Engineer: How does a small helical binder hold a surface that mixes oily side chains with charged ones? Covering the first kind pays, while burying the second without a partner costs. The target is an AAA ATPase AAA+ lid domain-containing protein from Pentapetalae.

Target sequence: MHSGRLDRKIEFPHPTKEAIAWILQIHSRKMNVHPDVNFEELGRSTDDFNGAQLKAVCAEVGMLALRRDASEENHEDFNEGIIQVQAKKKASLHYYA

Starting minibinder, 91 residues: SIPLSPGEHQRLMSRVVDRILDLMEMYKGQGLSELEIAKRVAAWIRRELADYLHAAYAALQILPGLMEDRDAKAYVAEAQREVQREIEAEQ

Co-folded model of the target and the binder:
């Protein structure tokens, strides 16, 4: 391991906005997703998210739909899921920074 | 590389994503590791989309997001660089 130089995002650490939209859509196929969900918009809203954060978004969306006793995940569930993941990210960064 | 309108690109990507998922499921059923799957699927992407380099690049950006194995992701990242270089060579 060559220190430092190999540790920076050498092999495309973040997917493009288009790829993010497809990745979210693909993970959501395991669930019932309302047809009004706009994955292109969600991809733009999560442009700086890594793979772990995108997975976390999908987990939050599932929990939100479950809590409202819904059979389908809607666009608002995704927006709220993104907010929840962003809030956890901010809480980690704002601790006596 | 053959240029596509945004609508043509989207339709192509929809077909490609569906096929990628089918291939991954099939290879998982055969007991292949994620690294073996990455090699086969990346090769299919490169062959199927040889004339559509921007679509190939997009498909290769999606693939690591569907995998957990570090070596599989690294393999796909190298394939992404190869396609990116081919795109740049056409400039």
């Amino acid at each position: 391991m060559h220190s430092g130089r190999l540790d920076r995002k050498i092999e495309f650490p973040h997917p493009t906005k288009e790829a993010i939209a497809w990745i979210l859509q693909i993970h959501s196929r395991k669930m019932n997703v309302h047809p009004d969900v706009n994955f292109e918009e969600l991809g733009r809203s999560t442009d700086d998210f890594n793979g772990a954060q995108l997975k976390a978004v999908c987990a939050e969306v599932g929990m939100l739909a479950l809590r409202r006793d819904a059979s389908e995940e809607n666009h608002e569930d995704f927006n709220e899921g993104i907010i929840q993941v962003q809030a956890k990210k901010k809480a980690s960064l704002h601790y006596y920074a | 590389s053959i240029p596509l309108s945004p609508g043509e690109h989207q339709r192509l990507m929809s077909r490609v994503v569906d096929r990628i998922l089918d291939l991954m499921e099939m290879y998982k059923g055969q007991g292949l590791s994620e690294l073996e799957i990455a090699k086969r699927v990346a090769a299919w992407i490169r062959r199927e989309l040889a004339d559509y380099l921007h679509a190939a690049y997009a498909a290769l950006q999606i693939l690591p997001g569907l995998m957990e194995d570090r070596d599989a992701k690294a393999y796909v990242a190298e394939a992404q660089r190869e396609v990116q270089r081919e795109i740049e060579a056409e400039q």

Analyst: The structures and binding effects are all computed estimates, and only experiments could confirm them. Initially, the binder's helix 1 sets Met13, Val17 and Leu21 against the target's Trp22 and Ile26. Its His9 hydrogen-bonds to target Glu18, and its Asp18 pairs with target Arg29. From helix 3, Ile62 and Leu66 cover target Ala19, Trp22 and Ile26, while Glu68, in the following loop, pairs with target Lys55.

Engineer: Each swap is in the binder, and each design is compared with the parent, the best so far. What does Ala77→Leu/Arg81→Ala do in helix 4?

Analyst: Computed binding stays about level. Ala77 only grazes the target's Phe12, whereas leucine rests on its Pro13, apparently to little benefit. Position 81 has no lasting contact either way.

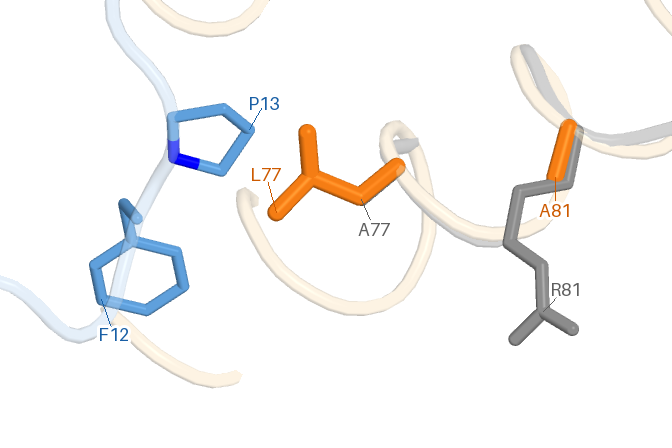
Ala77→Leu/Arg81→Ala near target Phe12 and Pro13, with the old binder laid onto the new pose; old side chains are gray, new ones orange and target residues blue. Dashes in these pictures mark polar contacts in a single prediction; the text counts only contacts that most of the models share.

Engineer: And Ala58→Glu/Arg81→Ala?

Analyst: No real change is predicted. Ala58, in helix 3, skims the target's Glu18, while glutamate hydrogen-bonds to its Trp22. Binder Gln10 and Gln61 also gain contacts, but His9 loses its bond to Glu18, so the changes may cancel.

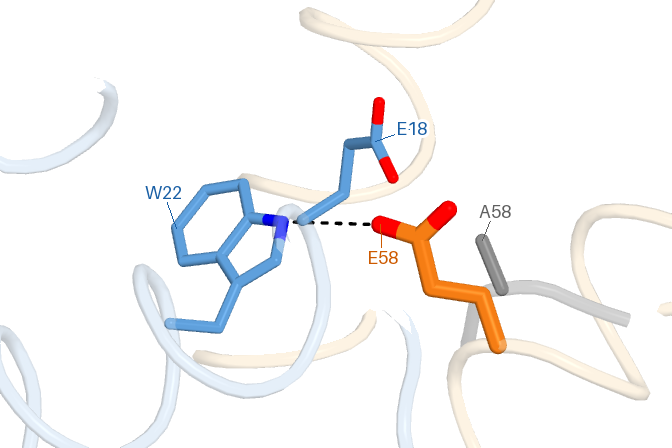
Ala58→Glu with target Glu18 and Trp22.

Engineer: What about Glu68→Gln in the loop?

Analyst: That is expected to hurt badly, and no reliable pose emerges. Glutamine is similar in size but lacks the charge for a salt bridge with target Lys55, which suggests that this parent leans heavily on the pairing.

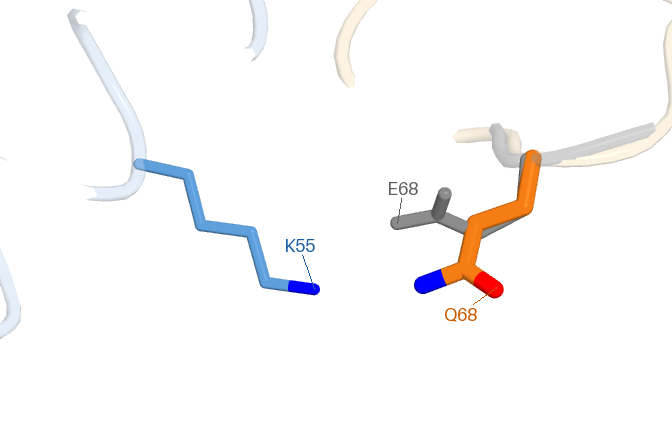
Glu68→Gln near target Lys55, with the variant laid onto the parent's pose.

Engineer: How does Ile62→Met/Ala77→Ile fare?

Analyst: Computed binding goes down. Methionine covers target Ala19 and Trp22 as isoleucine does, and Ile77 reaches target Phe12 and Pro13. However, binder Gly65 loses its backbone hydrogen bond to target His27, and the Glu68 salt bridge breaks. Those losses may outweigh the added packing.

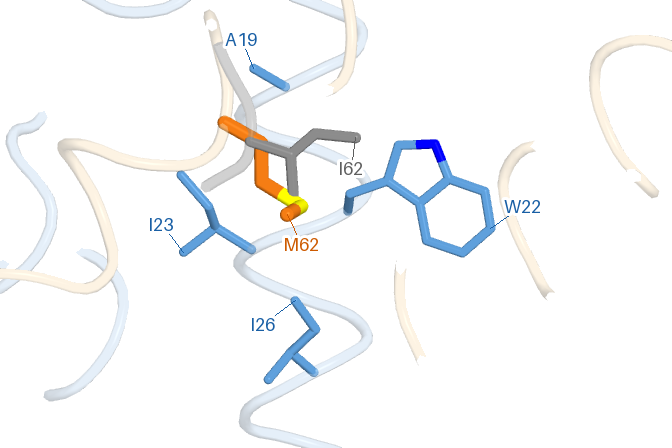
Ile62→Met with target Ala19, Trp22, Ile23 and Ile26.

Engineer: What happens with Ala58→Pro?

Analyst: It is expected to hurt. Alanine's light touch on target Glu18 gives way to a complex that cannot be placed with confidence. Proline lacks the backbone NH that a helix uses, so it may distort helix 3.

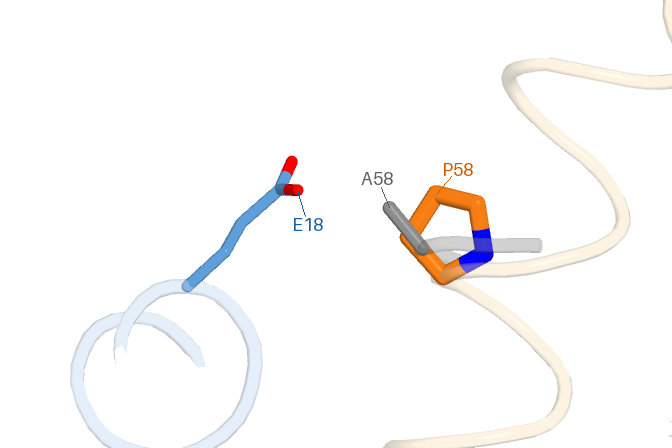
Ala58→Pro beside target Glu18.

Engineer: And Gly65→Leu/Lys73→Gln, in helices 3 and 4?

Analyst: Computed binding goes up, making this the parent. Glycine offers only its backbone bond to target His27, whereas leucine fits among target Pro15, Ala19, Ile23 and Gly51. The pose shifts, binder Leu66 gains Ile23, and the Glu68 salt bridge is lost, so that pairing is not always required. Position 73 makes no steady contact before or after. Nonpolar burial at 65 is the likely cause, though the swaps are not separated.

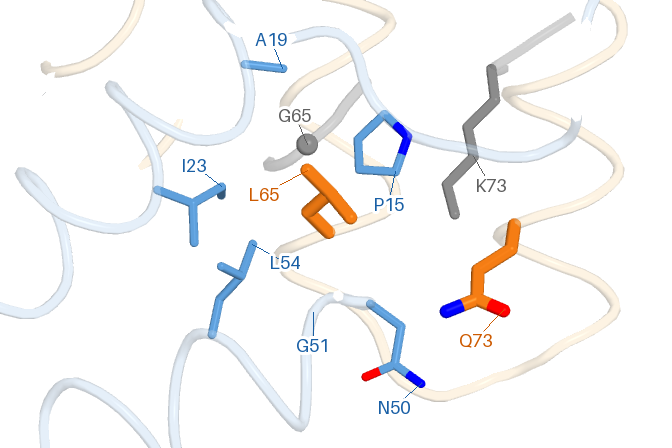
Gly65→Leu/Lys73→Gln with target Pro15, Ala19, Ile23, Asn50, Gly51 and Leu54.

Engineer: From that parent, what does Ala58→Ile/Leu66→Lys do?

Analyst: Computed binding falls steeply. Ile58 gains packing against target Glu18 and Ala19 as the pose moves, and binder Leu65 lets go of Ala19. Leu66 covers target Ile23 and Ile26, but lysine keeps only Ile26 and brings its positive charge near target Lys30. Repulsion and poorer nonpolar cover are plausible causes.

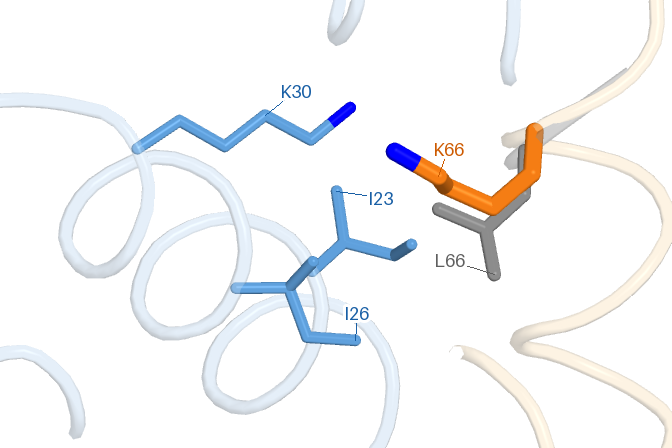
Leu66→Lys with target Ile23, Ile26 and Lys30, the old binder laid onto the new pose.

Engineer: What about Leu65→Tyr/Arg85→Glu?

Analyst: The pair is expected to hurt. Tyrosine retains target Ile23 and Gly51 but gives up Pro15 and Ala19. The binder shifts, gaining a few contacts elsewhere while its Leu66 leaves Ile23. Position 85, in helix 4, stays out of contact, so I suspect the rigid ring fits less well than leucine.

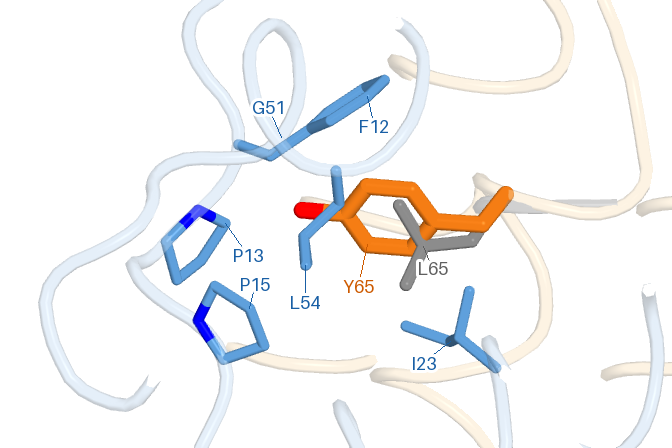
Leu65→Tyr with target Phe12, Pro13, Pro15, Ile23, Gly51 and Leu54, the old binder laid onto the new pose.

Engineer: And Ala58→Pro/Leu65→Thr?

Analyst: Down goes computed binding. Pro58 contacts target Glu18, Ala19 and Trp22, and Thr65 hydrogen-bonds to target His27, but of leucine's partners it keeps only Ile23. In the altered pose, binder Ile62 loses Ala19 and Leu66 loses both isoleucines. A new hydrogen bond seems poor compensation, and either swap could strain the helix.

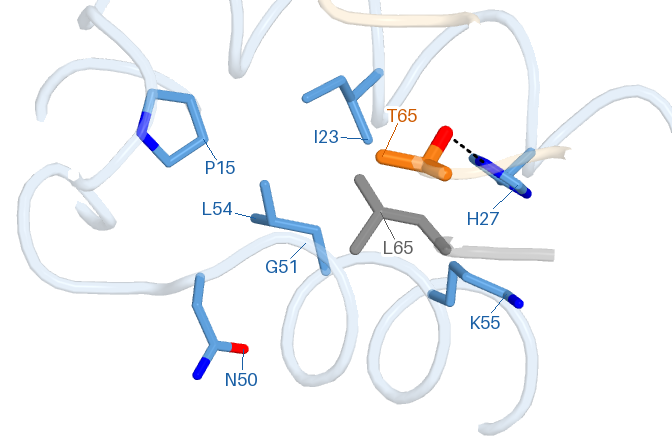
Leu65→Thr with target Pro15, Ile23, His27, Asn50, Gly51, Leu54 and Lys55.

Engineer: How does Tyr57→Arg/Leu66→Phe come out, with both in helix 3?

Analyst: It is expected to hurt severely, leaving no trustworthy pose. Phenylalanine may be too bulky where leucine meets target Ile23 and Ile26. Tyr57 has no steady target contact, but it could support the binder's own fold, so the cause stays open.

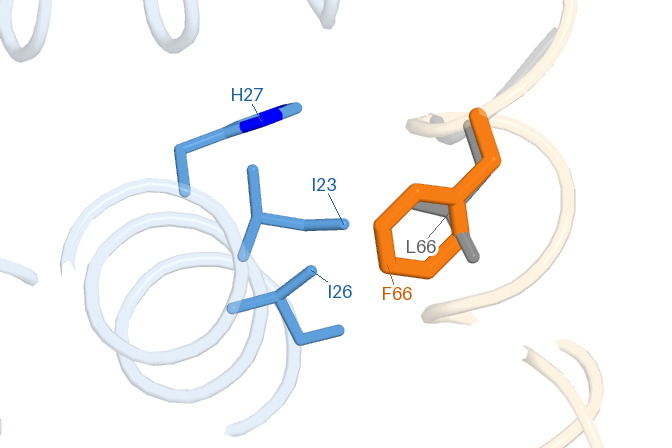
Leu66→Phe near target Ile23, Ile26 and His27, with the variant laid onto the parent's pose.

Engineer: What of Ala58→His/Leu66→Lys?

Analyst: Computed binding drops sharply, and the binder finds no convincing placement. Both designs with Lys66 fare badly, suggesting that charge is unwelcome over target Ile23 and Ile26, although each also changes position 58.

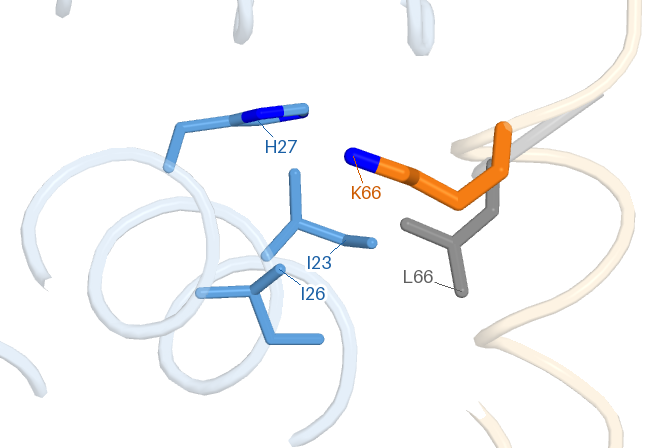
Leu66→Lys near target Ile23, Ile26 and His27, with the variant laid onto the parent's pose.

Engineer: And Ala58→Leu/Glu88→Val?

Analyst: The prediction hardly moves, so the parent stays. Leu58 reaches beyond alanine to lie against target Glu18 and Ala19, but the pose adjusts and binder Leu65 loses Ala19, perhaps an even trade. Neither residue at 88, in helix 4, engages the target.

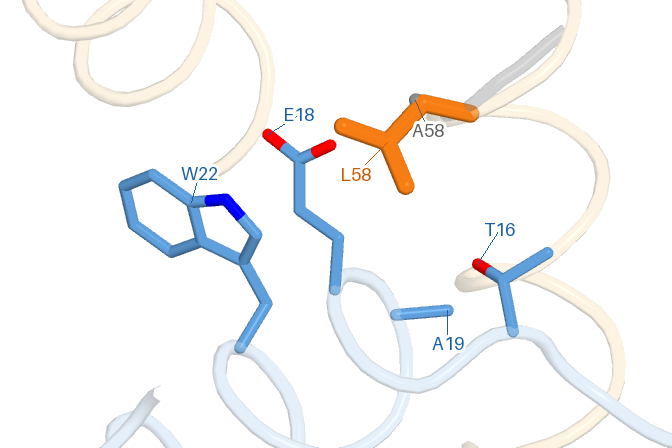
Ala58→Leu with target Thr16, Glu18, Ala19 and Trp22, the old binder laid onto the new pose.

Engineer: What does Ala58→Phe do?

Analyst: This swap is expected to hurt. The ring contacts target Glu18, Ala19 and Trp22, far more than alanine does, yet the binder moves and its His9 loses the hydrogen bond to Glu18. The bulk may be displacing a better arrangement.

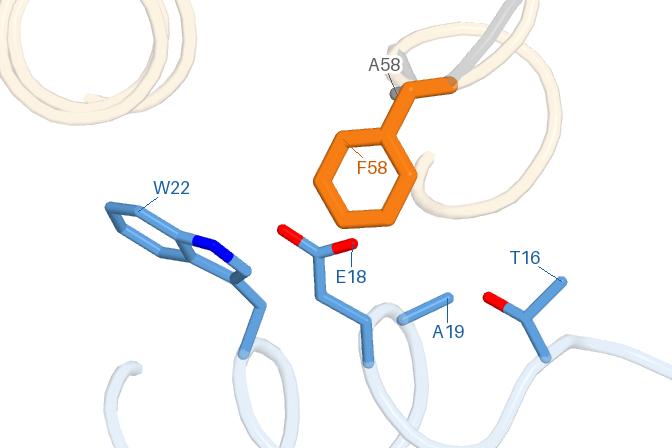
Ala58→Phe with target Thr16, Glu18, Ala19 and Trp22, the old binder laid onto the new pose.

Engineer: And Ala58→Leu/Gln80→Met?

Analyst: Together they are expected to help, and both are carried forward. Leu58 again meets target Glu18 and Ala19, and in the shifted pose binder Gln61 gains Ala19 while Leu65 loses it. In helix 4, Gln80 has no steady partner, but methionine lies against the nonpolar ring of target Pro13. Since Leu58 with Val88 is neutral, Met80 probably matters, alone or in combination.

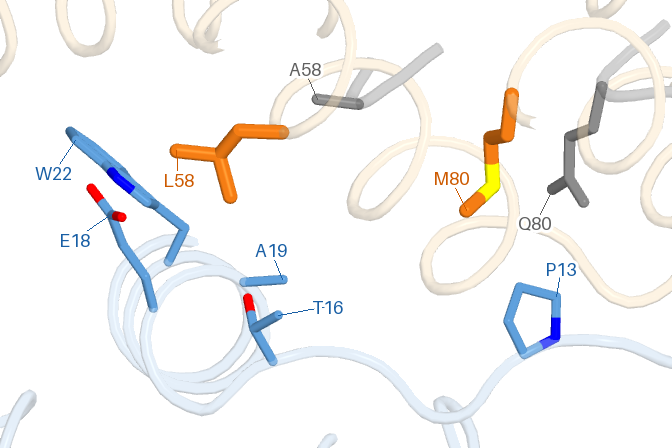
Ala58→Leu/Gln80→Met with target Pro13, Thr16, Glu18, Ala19 and Trp22.

Engineer: On this parent, what about Leu58→Met/Ile62→Val?

Analyst: Computed binding goes down a long way, with no dependable pose. The original pair covers target Glu18, Ala19 and Trp22. Valine is shorter and methionine more flexible, so the patch may loosen, but I cannot apportion the effect.

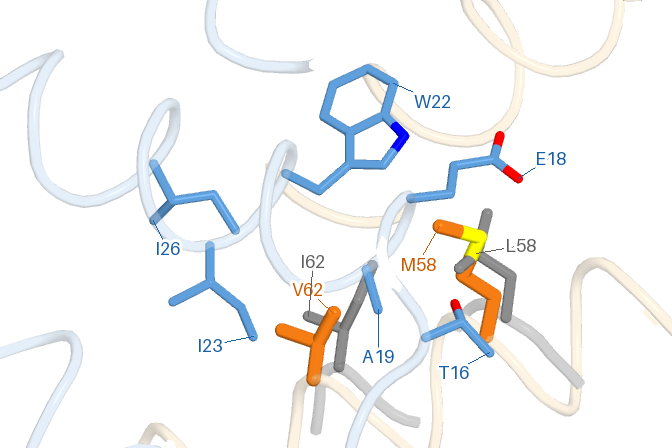
Leu58→Met/Ile62→Val with target Thr16, Glu18, Ala19, Trp22, Ile23 and Ile26.

Engineer: And Leu58→Ile/Ala74→Asn?

Analyst: They make little predicted difference. Isoleucine keeps leucine's contacts with target Glu18 and Ala19, while position 74, in helix 4, goes from brushing target Ile10 to brushing Phe12. This tolerance of Ile58 points further toward Lys66 as the trouble in their earlier pairing.

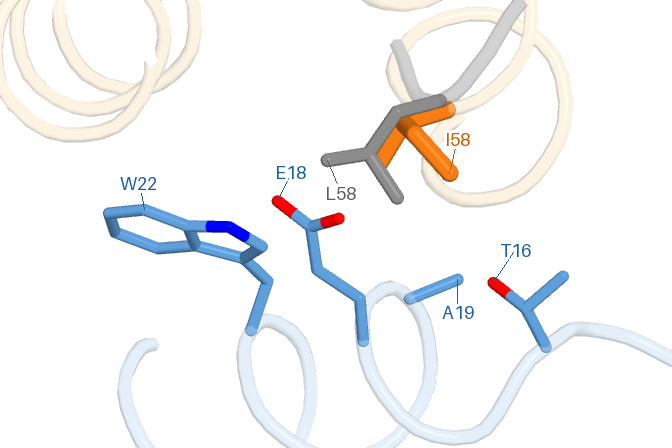
Leu58→Ile with target Thr16, Glu18, Ala19 and Trp22.

Engineer: What happens with Pro64→Phe in helix 3?

Analyst: Computed binding rises, and this becomes the parent. Proline has no steady target contact, whereas phenylalanine nestles against the target's Phe12, Pro13 and Pro15. Binder Leu65 regains Ala19, and Glu68 pairs with Lys55 again. This single swap earns the credit, probably because aromatic rings pack well against prolines and other aromatics. Removing proline may also steady the helix.

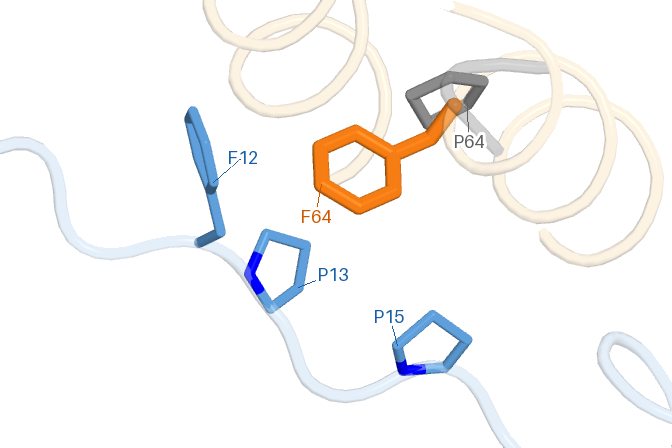
Pro64→Phe with target Phe12, Pro13 and Pro15.

Engineer: How about Leu65→Gln/Arg70→Glu?

Analyst: Those are expected to hurt. Leucine now touches target Pro15, Ala19, Ile23 and Leu54. Glutamine hydrogen-bonds to the backbone of target Gly51 but gives up Ala19 and Leu54, and binder Leu66 and Ala77 each lose a contact. Position 70, in helix 4, loses its faint touch on target Lys9 and Phe12. A polar amide probably suits this oily spot poorly, though Glu70 may contribute.

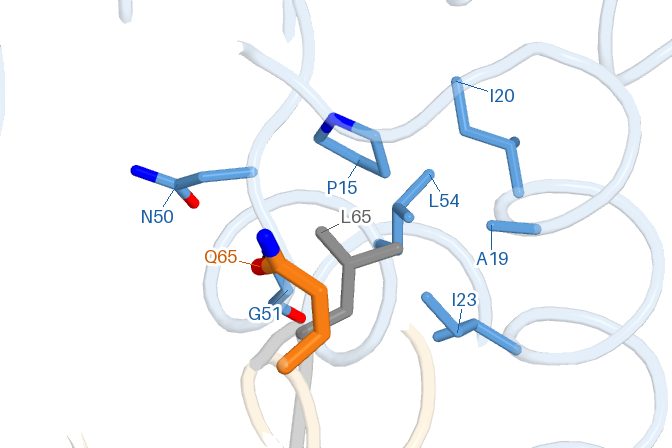
Leu65→Gln with target Pro15, Ala19, Ile20, Ile23, Asn50, Gly51 and Leu54.

Engineer: And Ser14→Pro/Gln73→Leu?

Analyst: Computed binding is essentially unchanged, so neither is kept. In helix 1, proline presses on target Trp22, which serine only skims. Leu73 rests on target Phe12, as Gln73 already does in this parent, and binder Gln61 gains target Pro15. The contacts do not explain why the extra packing brings nothing.

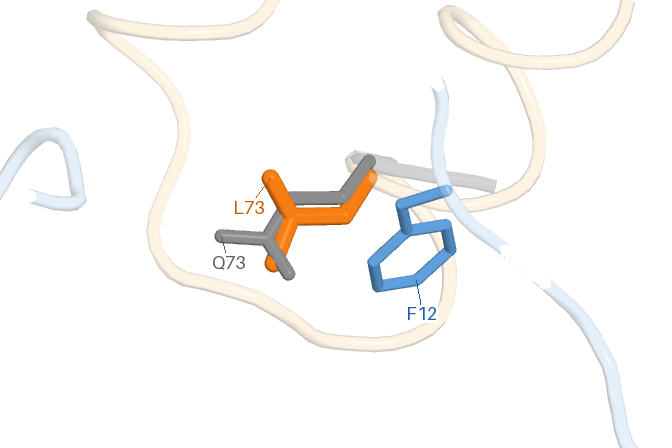
Gln73→Leu with target Phe12.

Engineer: Which design is best overall?

Analyst: The one combining Ala58→Leu, Pro64→Phe, Gly65→Leu, Lys73→Gln and Gln80→Met. Its predicted binding is far better than the start's, and its interface is modelled with confidence.

Final sequence: SIPLSPGEHQRLMSRVVDRILDLMEMYKGQGLSELEIAKRVAAWIRRELADYLHAAYLALQILFLLMEDRDAQAYVAEAMREVQREIEAEQ

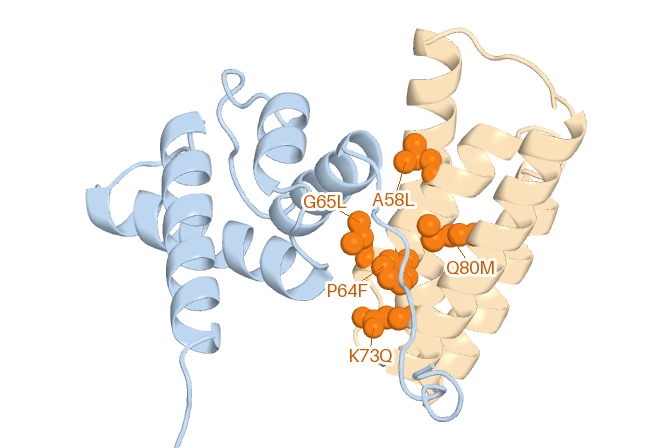
The whole final complex, with the target pale blue, the binder pale orange and side chains that differ from the start as orange spheres.

Engineer: So what does this target want from a binder?

Analyst: The predictions favor continuous nonpolar cover, mostly from helix 3. That means leucine or isoleucine at 58 beside target Glu18 and Ala19, Ile62 on Trp22, Leu65 among Pro15, Ala19, Ile23 and Leu54, and Leu66 over Ile23 and Ile26. The target's Phe12, Pro13 and Pro15 suit an aromatic ring at 64, with binder Gln73, Ala77 and Met80 alongside. Helix 1 supplies Met13, Val17 and Leu21 against target Trp22 and Ile26, though these are never varied.

Polar partners complete the interface, with binder His9 meeting target Glu18, Asp18 meeting Arg29, Gln61 meeting Thr16 and a negatively charged Glu68 meeting Lys55. The predictions disfavor proline or phenylalanine at 58 and, less certainly because the swaps come in pairs, methionine or valine at 62, tyrosine, threonine or glutamine at 65, and lysine or phenylalanine at 66. Above all, they favor side chains that fill space without dislodging neighboring contacts.